Q: What are the two sequences?

A: The target is an ESAT-6-like protein from Actinomycetota, possibly just one domain of it: MTHFTVDSEQVLAANSTIQATINRLQTEVDNLHTNLQGLQNSWQGVAATSFQELVGRWRITATTVQQQLGEVSIALAHAAKQYAEIEQANVRLFL

The starting design is an 82-residue minibinder: SEKAEKNAKLAKIAYELAKKLESLTAKKAKLIKAIEKVVKAVGSERAEKLLKRLKAKFKEFVEESNEDIEALIEYIEELLSQ

Co-folded model of the target and the binder:
Amino acid sequence: MTHFTVDSEQVLAANSTIQATINRLQTEVDNLHTNLQGLQNSWQGVAATSFQELVGRWRITATTVQQQLGEVSIALAHAAKQYAEIEQANVRLFL
Amino acid sequence: SEKAEKNAKLAKIAYELAKKLESLTAKKAKLIKAIEKVVKAVGSERAEKLLKRLKAKFKEFVEESNEDIEALIEYIEELLSQ
Repeated sequence: MTHFTVDSEQVLAANSTIQATINRLQTEVDNLHTNLQGLQNSWQGVAATSFQELVGRWRITATTVQQQLGEVSIALAHAAKQYAEIEQANVRLFL
Repeated sequence: SEKAEKNAKLAKIAYELAKKLESLTAKKAKLIKAIEKVVKAVGSERAEKLLKRLKAKFKEFVEESNEDIEALIEYIEELLSQ
């Protein structure tokens, strides 16, 4: 089974894009939370309270998803480093 | 009527924020699909294990969030129709 065909530089580039996207999505979540806080100062009643609680639960779960996305990204970075080290060792063998 | 008009404006803003929550969820789904392709290409056992955990957690997140968001959107729409 030959699954070692991925260039370590391609993995690093993909992972960098993934991390940037993770950070951008987190910024969008933070901006949404700020807008919600502004709305909560003006909007009152049961509907407003229910909405705030929903957004709070959504943010907590979304944060967990963000953390696990980060963990996958770290594992990809480690795999890329291992492949790069193997690639360099192979080059030295044939010099 | 002034109070009702202010409440309608605030409810419309809350509706748009709820739609943005749905959009952010969809963006995360697309990101996870892209990550899955990279993880499969790399073949890292650790990345595959972590991805499996992430997909399970995301599925729970989507199922819980969509029901709550839909219920809230319907409630806001009801308020706006009054």

Q: Where do they meet?

A: The binder's two helices lie along the target's helices, covering a long, mostly nonpolar strip that includes target Ile18, Leu32, Leu39, Trp58, Val65 and Leu76, plus Trp43 in a loop. Target Glu28, Arg57 and Glu71 offer charges. Every structure and binding outcome here is a computed prediction, with no experiment behind it.

Q: Binder Val42 packs against target Val11, Leu76 and Tyr83, and has a backbone hydrogen bond with that tyrosine. Would Val42Pro mature affinity?

A: No, predicted affinity erodes severely, and the candidate has no reliable pose. Proline lacks the backbone NH that a helix needs, so it probably distorts the end of the first helix.

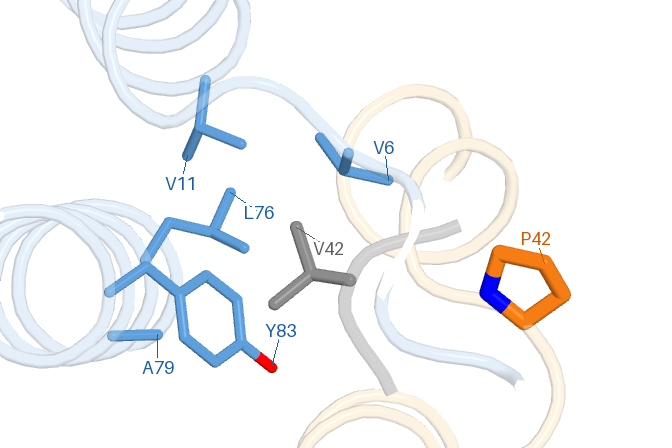
Val42Pro overlaid on the earlier pose near target Val11, Leu76 and Tyr83, with the old side chain gray, the new one orange and target residues blue. Each close-up shows one of several predicted models, with close polar atoms joined by dashes; the description keeps to bonds found in a majority of the models.

Q: Binder Leu31 rests on target Ile18, Thr21 and Leu69. Should Leu31Ile be avoided?

A: Not necessarily; it is predicted to be neutral. Isoleucine keeps those neighbors and adds target Ile22, so a nonpolar side chain of equal size seems to serve equally well. The starting sequence remains the working design.

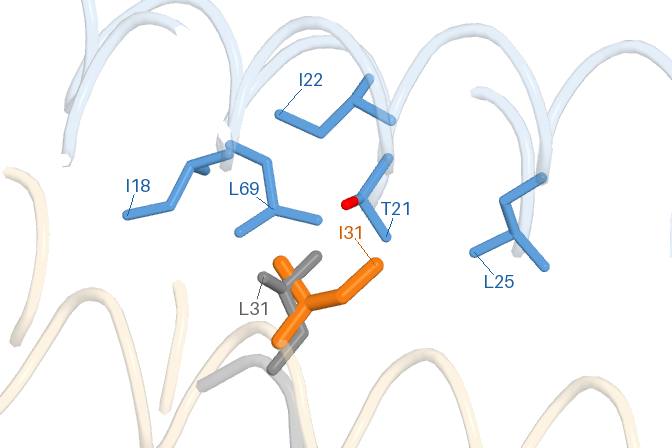
Leu31Ile with target Ile18, Thr21, Ile22 and Leu69.

Q: Binder Tyr75 leans on target Ala47. Is Tyr75Met better, worse or the same for binding?

A: Better, by prediction, and it enters the working design. Methionine keeps target Ala47 and reaches Ser50; a flexible chain may settle here more easily than a rigid ring. Farther off, binder Val38 picks up target Ile18, while binder Val42 gains target Ala79 and gives up its hydrogen bond with target Tyr83.

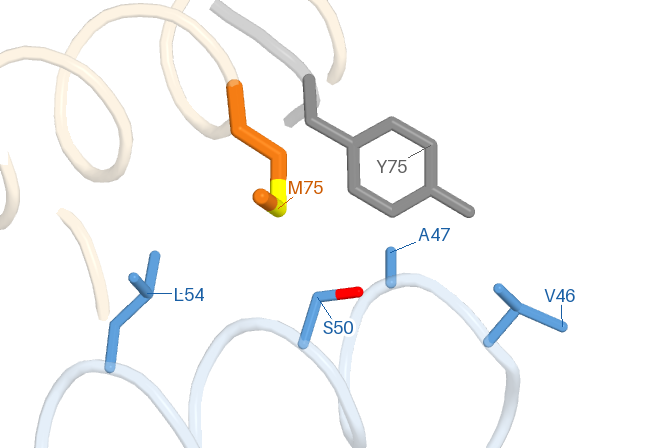
Tyr75Met with target Val46, Ala47, Ser50 and Leu54.

Q: Binder Leu10 lies against target Leu39, Ser42 and Trp43. What does Leu10Lys do to affinity?

A: It has no discernible predicted effect, and Leu10 stays. Lysine keeps the same packing and hydrogen-bonds to the side chain and backbone of target Ser42. Such bonds may do little more than replace those both partners would make with water.

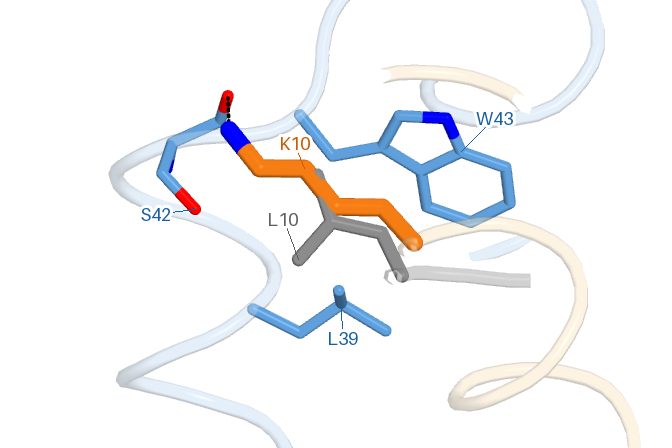
Leu10Lys with target Leu39, Ser42 and Trp43.

Q: Binder Ala14 touches target Trp43 and Phe51. Does Ala14Leu tighten or loosen the modelled complex?

A: It tightens the modelled complex and joins Met75 in the working design. Leucine contacts target Leu39 and Trp43, though no longer Phe51, and binder Met75 shifts from target Ala47 to Trp43. The larger side chain plausibly completes a nonpolar cluster around the loop tryptophan.

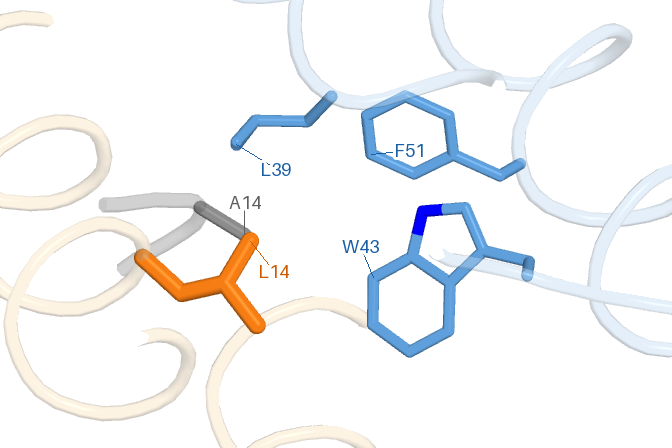
Ala14Leu with target Leu39, Trp43 and Phe51.

Q: Binder Lys27 runs along target Leu25 and Glu28, forming a salt bridge with the glutamate. Would Lys27Ala count as affinity maturation?

A: No, predicted affinity falls steeply, and no dependable pose emerges. Alanine removes both the charge and the long stem, so either loss could be responsible.

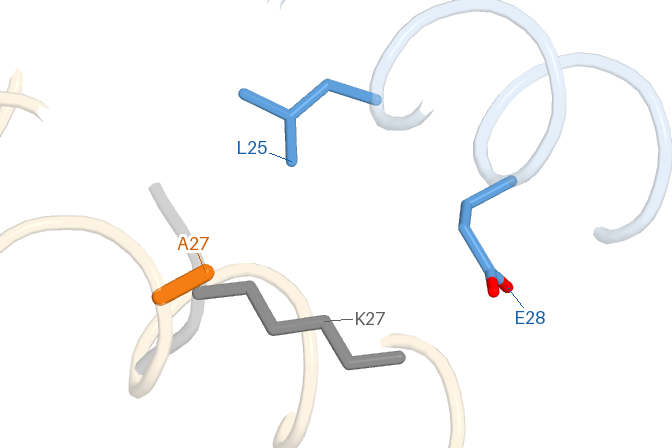
Lys27Ala with target Leu25 and Glu28.

Q: Binder Phe61 sits against target Trp58, Thr61, Ala62 and Val65. Is Phe61Tyr a swap to avoid?

A: No, it boosts predicted binding and is carried forward with Leu14 and Met75. Tyrosine preserves the ring's packing and adds a hydrogen bond to target Trp58. The likely benefit is a hydroxyl that finds a partner without disturbing the fit.

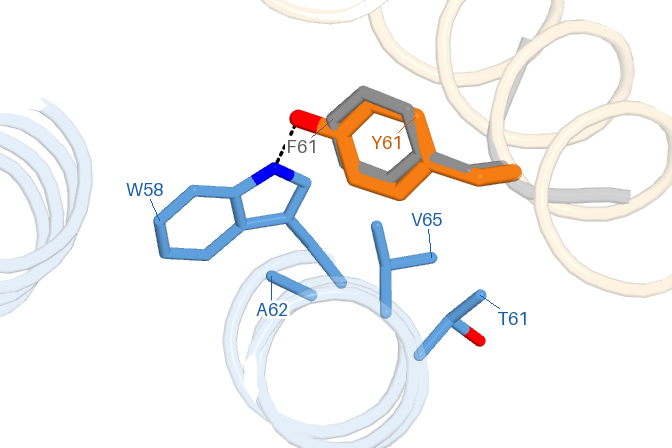
Phe61Tyr with target Trp58, Thr61, Ala62 and Val65.

Q: Binder Lys27 still contacts target Leu25 and pairs with Glu28. How does Lys27Phe compare with the working design?

A: It is predicted to be far worse, with no trustworthy placement on the target. Phenylalanine supplies ample nonpolar surface but cannot pair with a glutamate, which suggests that bulk is no substitute for the charge.

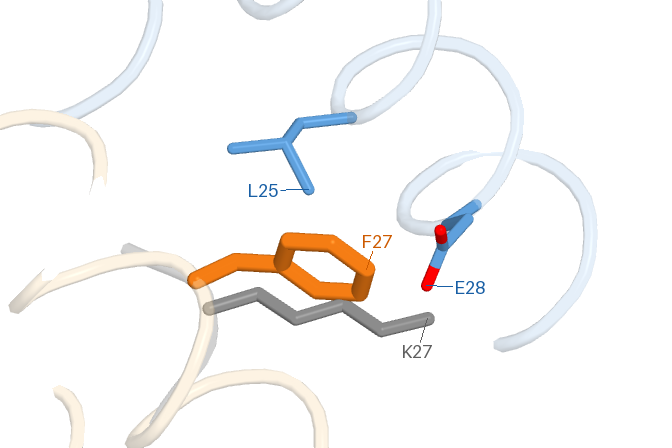
Lys27Phe overlaid on the earlier pose near target Leu25 and Glu28.

Q: Binder Glu64 touches target Arg57 and Thr61 and hydrogen-bonds to the threonine. How does Glu64Asp affect affinity?

A: Predicted affinity shows no clear change, so Glu64 stays. Aspartate packs less against target Thr61 but retains the hydrogen bond and the contact with Arg57. The shorter acid apparently reaches far enough.

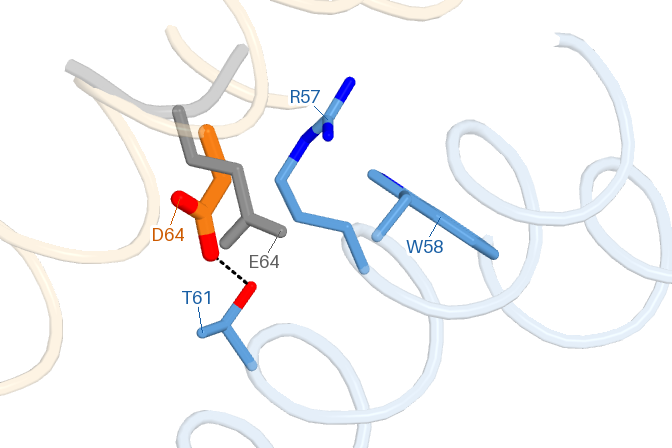
Glu64Asp with target Arg57, Trp58 and Thr61.

Q: Binder Ala47 only grazes target Ala75 and Leu76. Does Ala47Lys tighten or loosen the complex?

A: It loosens the modelled complex drastically, leaving no convincing pose. A light contact need not mean spare room: a long, charged side chain may crowd the target helix or upset the binder's own packing.

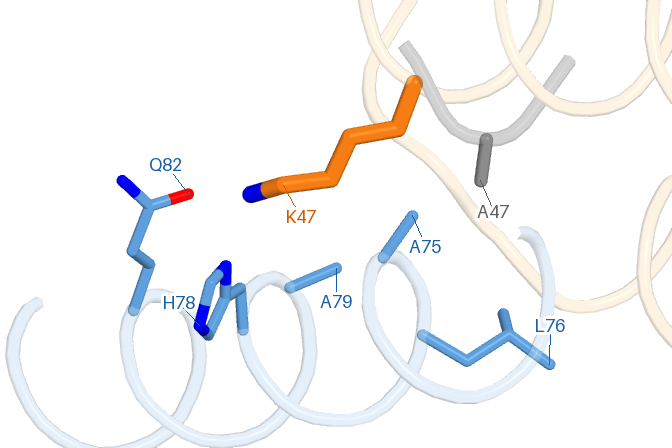
Ala47Lys overlaid on the earlier pose near target Ala75, Leu76, His78 and Ala79.

Q: Binder Tyr61 hydrogen-bonds to target Trp58 and also packs against it, Thr61, Ala62 and Val65. Would Tyr61Trp mature affinity?

A: No, it erodes predicted affinity, and Tyr61 is kept. Tryptophan touches the same residues but loses the hydrogen bond. Since phenylalanine also lacks that bond and also trails tyrosine, the hydroxyl looks like the useful feature.

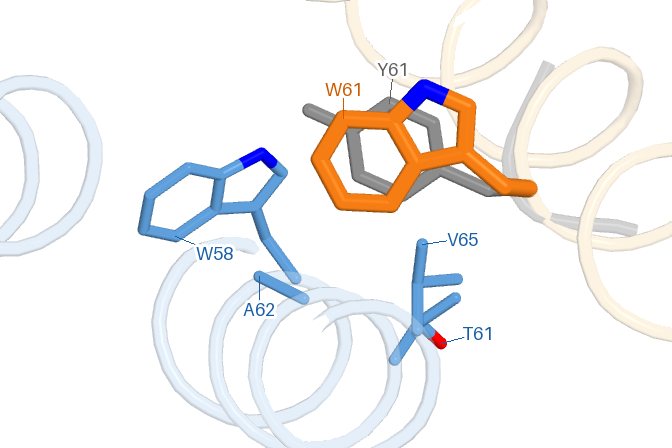
Tyr61Trp with target Trp58, Thr61, Ala62 and Val65.

Q: Binder Lys28 just brushes target Leu25, Val29, Ala62, Val65 and Gln66. Should Lys28Leu be avoided?

A: Not necessarily; the prediction is neutral, and Lys28 stays. Leucine settles against target Leu25, but that modest packing seems to offer no advantage over the lysine.

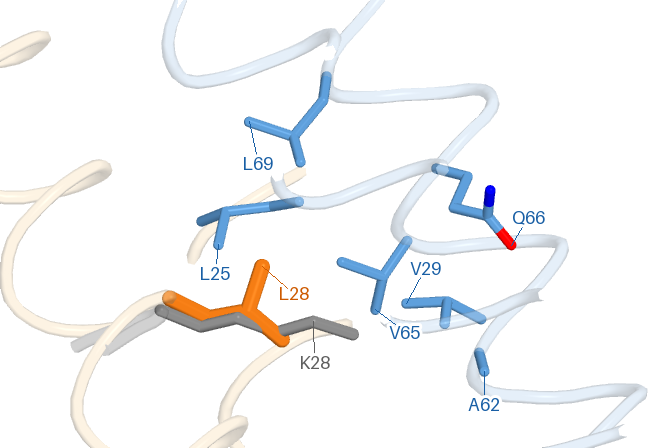
Lys28Leu with target Leu25, Val29, Ala62, Val65 and Gln66.

Q: Binder Leu24 contacts target Val29. Is Leu24Lys better, worse or the same?

A: Much worse, in the prediction. Lysine leaves target Val29 and forms a salt bridge with Glu28, while binder Leu17, Leu21 and Leu31 lose target Asn35, Leu32 and Ile22, respectively. The new charge pair apparently cannot repay the disturbed packing along the first helix.

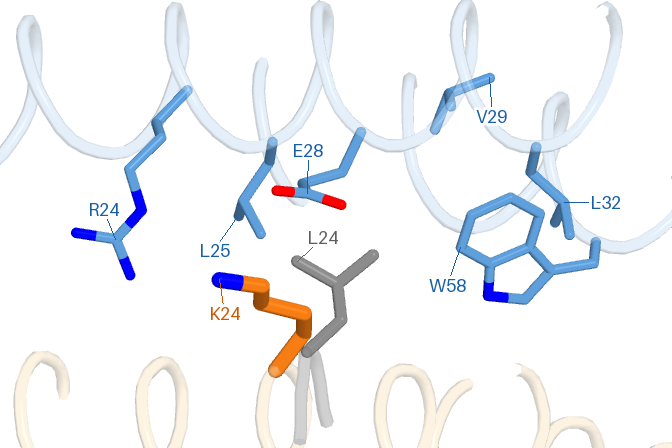
Leu24Lys with target Leu25, Glu28, Val29 and Leu32.

Q: Binder Phe58 makes only glancing contact with target Val65. What is the effect of Phe58Pro on affinity?

A: Predicted affinity decreases sharply, and the candidate cannot be placed with confidence. So faint a contact hardly explains that. More likely, proline kinks the second helix and removes a ring that supports the binder's fold.

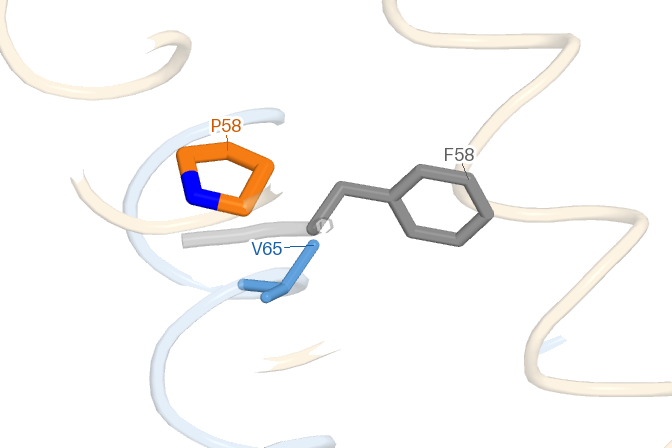
Phe58Pro with target Val65.

Q: Binder Lys57 lies across target Thr64 and Gln68. Does Lys57Met make the modelled complex tighter or looser?

A: Looser, by prediction, so Lys57 stays. Methionine touches the same residues, and the local contacts do not explain the drop. Lysine may simply suit this polar patch better; far away, binder Leu10 and Leu17 also lose some packing.

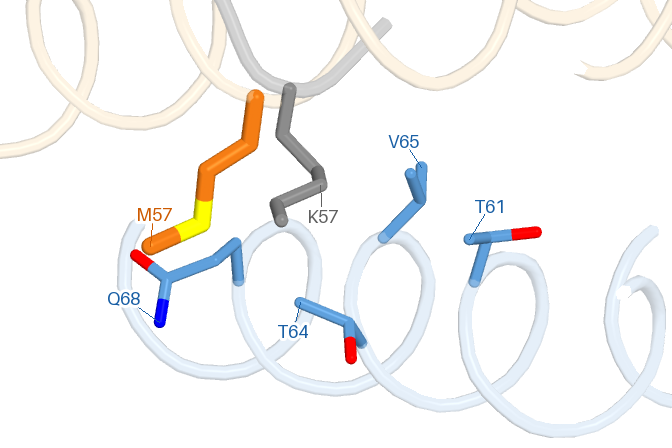
Lys57Met with target Thr61, Thr64, Val65 and Gln68.

Q: Binder Leu21 packs against target Leu32 and Trp58. Would Leu21Ala be an affinity-maturing change?

A: No, predicted affinity stays flat, and Leu21 is retained. Alanine scarcely reaches target Leu32 and loses Trp58. Contacts shift elsewhere, with binder Leu14 gaining target Phe51, for example, but they do not clearly explain why the loss is tolerated.

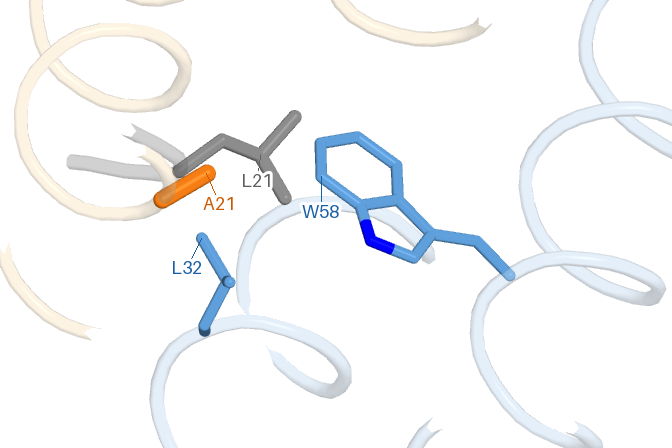
Leu21Ala with target Leu32 and Trp58.

Q: Should Lys27Tyr be avoided, given that the binder's lysine touches target Leu25 and pairs with Glu28?

A: Yes, predicted binding drops heavily. Tyrosine packs against target Thr21 and Leu25, but the salt bridge is gone, and binder Leu10 and Leu17 shed contacts. Touching target Leu25 seems insufficient without the positive charge.

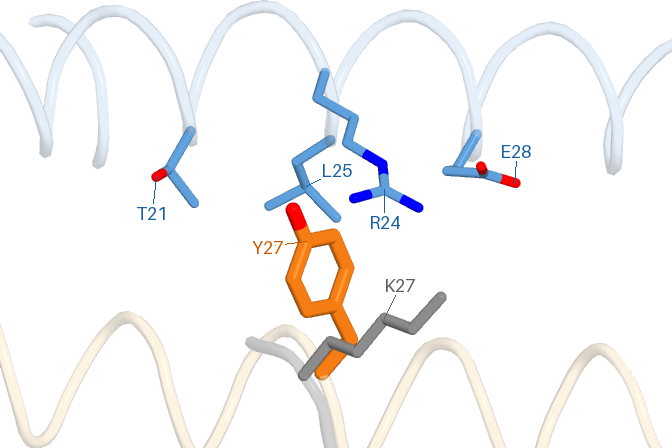
Lys27Tyr with target Thr21, Arg24, Leu25 and Glu28.

Q: Binder Leu31 now nestles among target Ile18, Thr21, Ile22 and Leu69. Is Leu31Trp better, worse or the same?

A: Far worse by prediction, with no credible pose. Leucine and isoleucine both fit, so the bulky indole probably overfills the space and holds the helices apart.

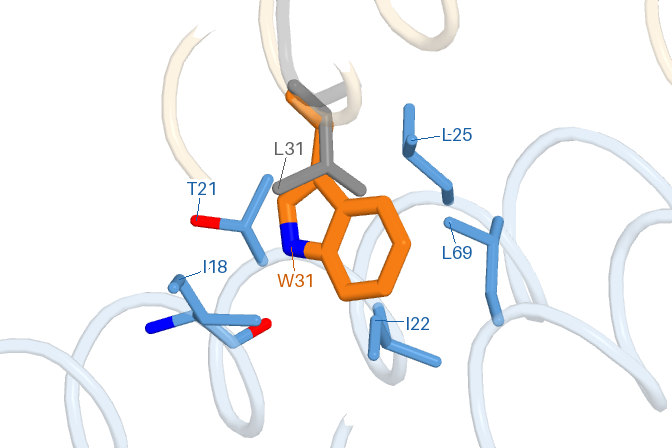
Leu31Trp overlaid on the earlier pose near target Ile18, Thr21, Ile22 and Leu69.

Q: How does affinity respond to Lys27Ser, which replaces the binder lysine that meets target Leu25 and Glu28?

A: Predicted affinity decreases greatly, and the pose is unresolved. Serine is polar, but short and uncharged. Alanine, phenylalanine, tyrosine and serine differ widely, yet none can form the salt bridge, making its loss the likeliest common cause.

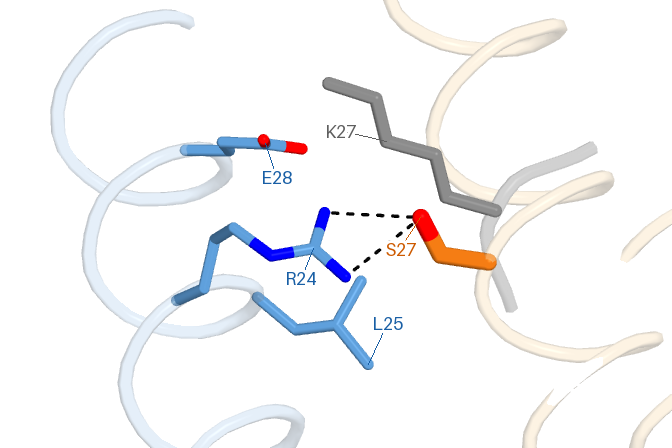
Lys27Ser with target Arg24, Leu25 and Glu28.

Q: Which design comes out best overall?

A: The one combining Tyr75Met, Ala14Leu and Phe61Tyr. It is predicted to bind far better than the start, with a confidently modelled interface: SEKAEKNAKLAKILYELAKKLESLTAKKAKLIKAIEKVVKAVGSERAEKLLKRLKAKFKEYVEESNEDIEALIEMIEELLSQ

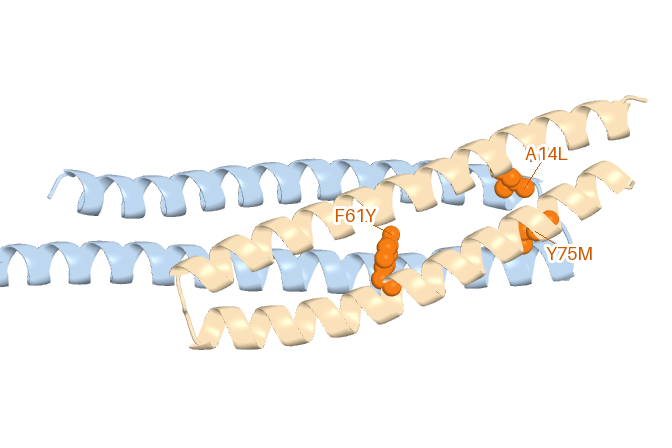
The whole final complex, with the target pale blue, the binder pale orange and the side chains that differ from the start as orange spheres.

Q: What does this target want from a binder?

A: The predictions favor intact helices presenting a well-fitted nonpolar face, with a few precisely placed polar groups. On the binder, they favor Lys27 opposite target Glu28, Tyr61 hydrogen-bonding to target Trp58, and Leu14 and Met75 around target Trp43. Binder position 31 suits leucine or isoleucine against target Ile18 and Leu69, position 24 prefers leucine to lysine beside target Val29, and position 57 prefers lysine to methionine by target Thr64 and Gln68. Binder positions 10, 21, 28 and 64 each tolerate the alternative tried, without predicted gain.

The predictions weigh against proline at binder positions 42 and 58, tryptophan at 31 and 61, lysine in place of the small Ala47, and any loss of the charge at 27. An extra hydrogen bond or salt bridge does not guarantee better predicted binding; the one that accompanies a gain here, from Tyr61, leaves the surrounding packing largely in place.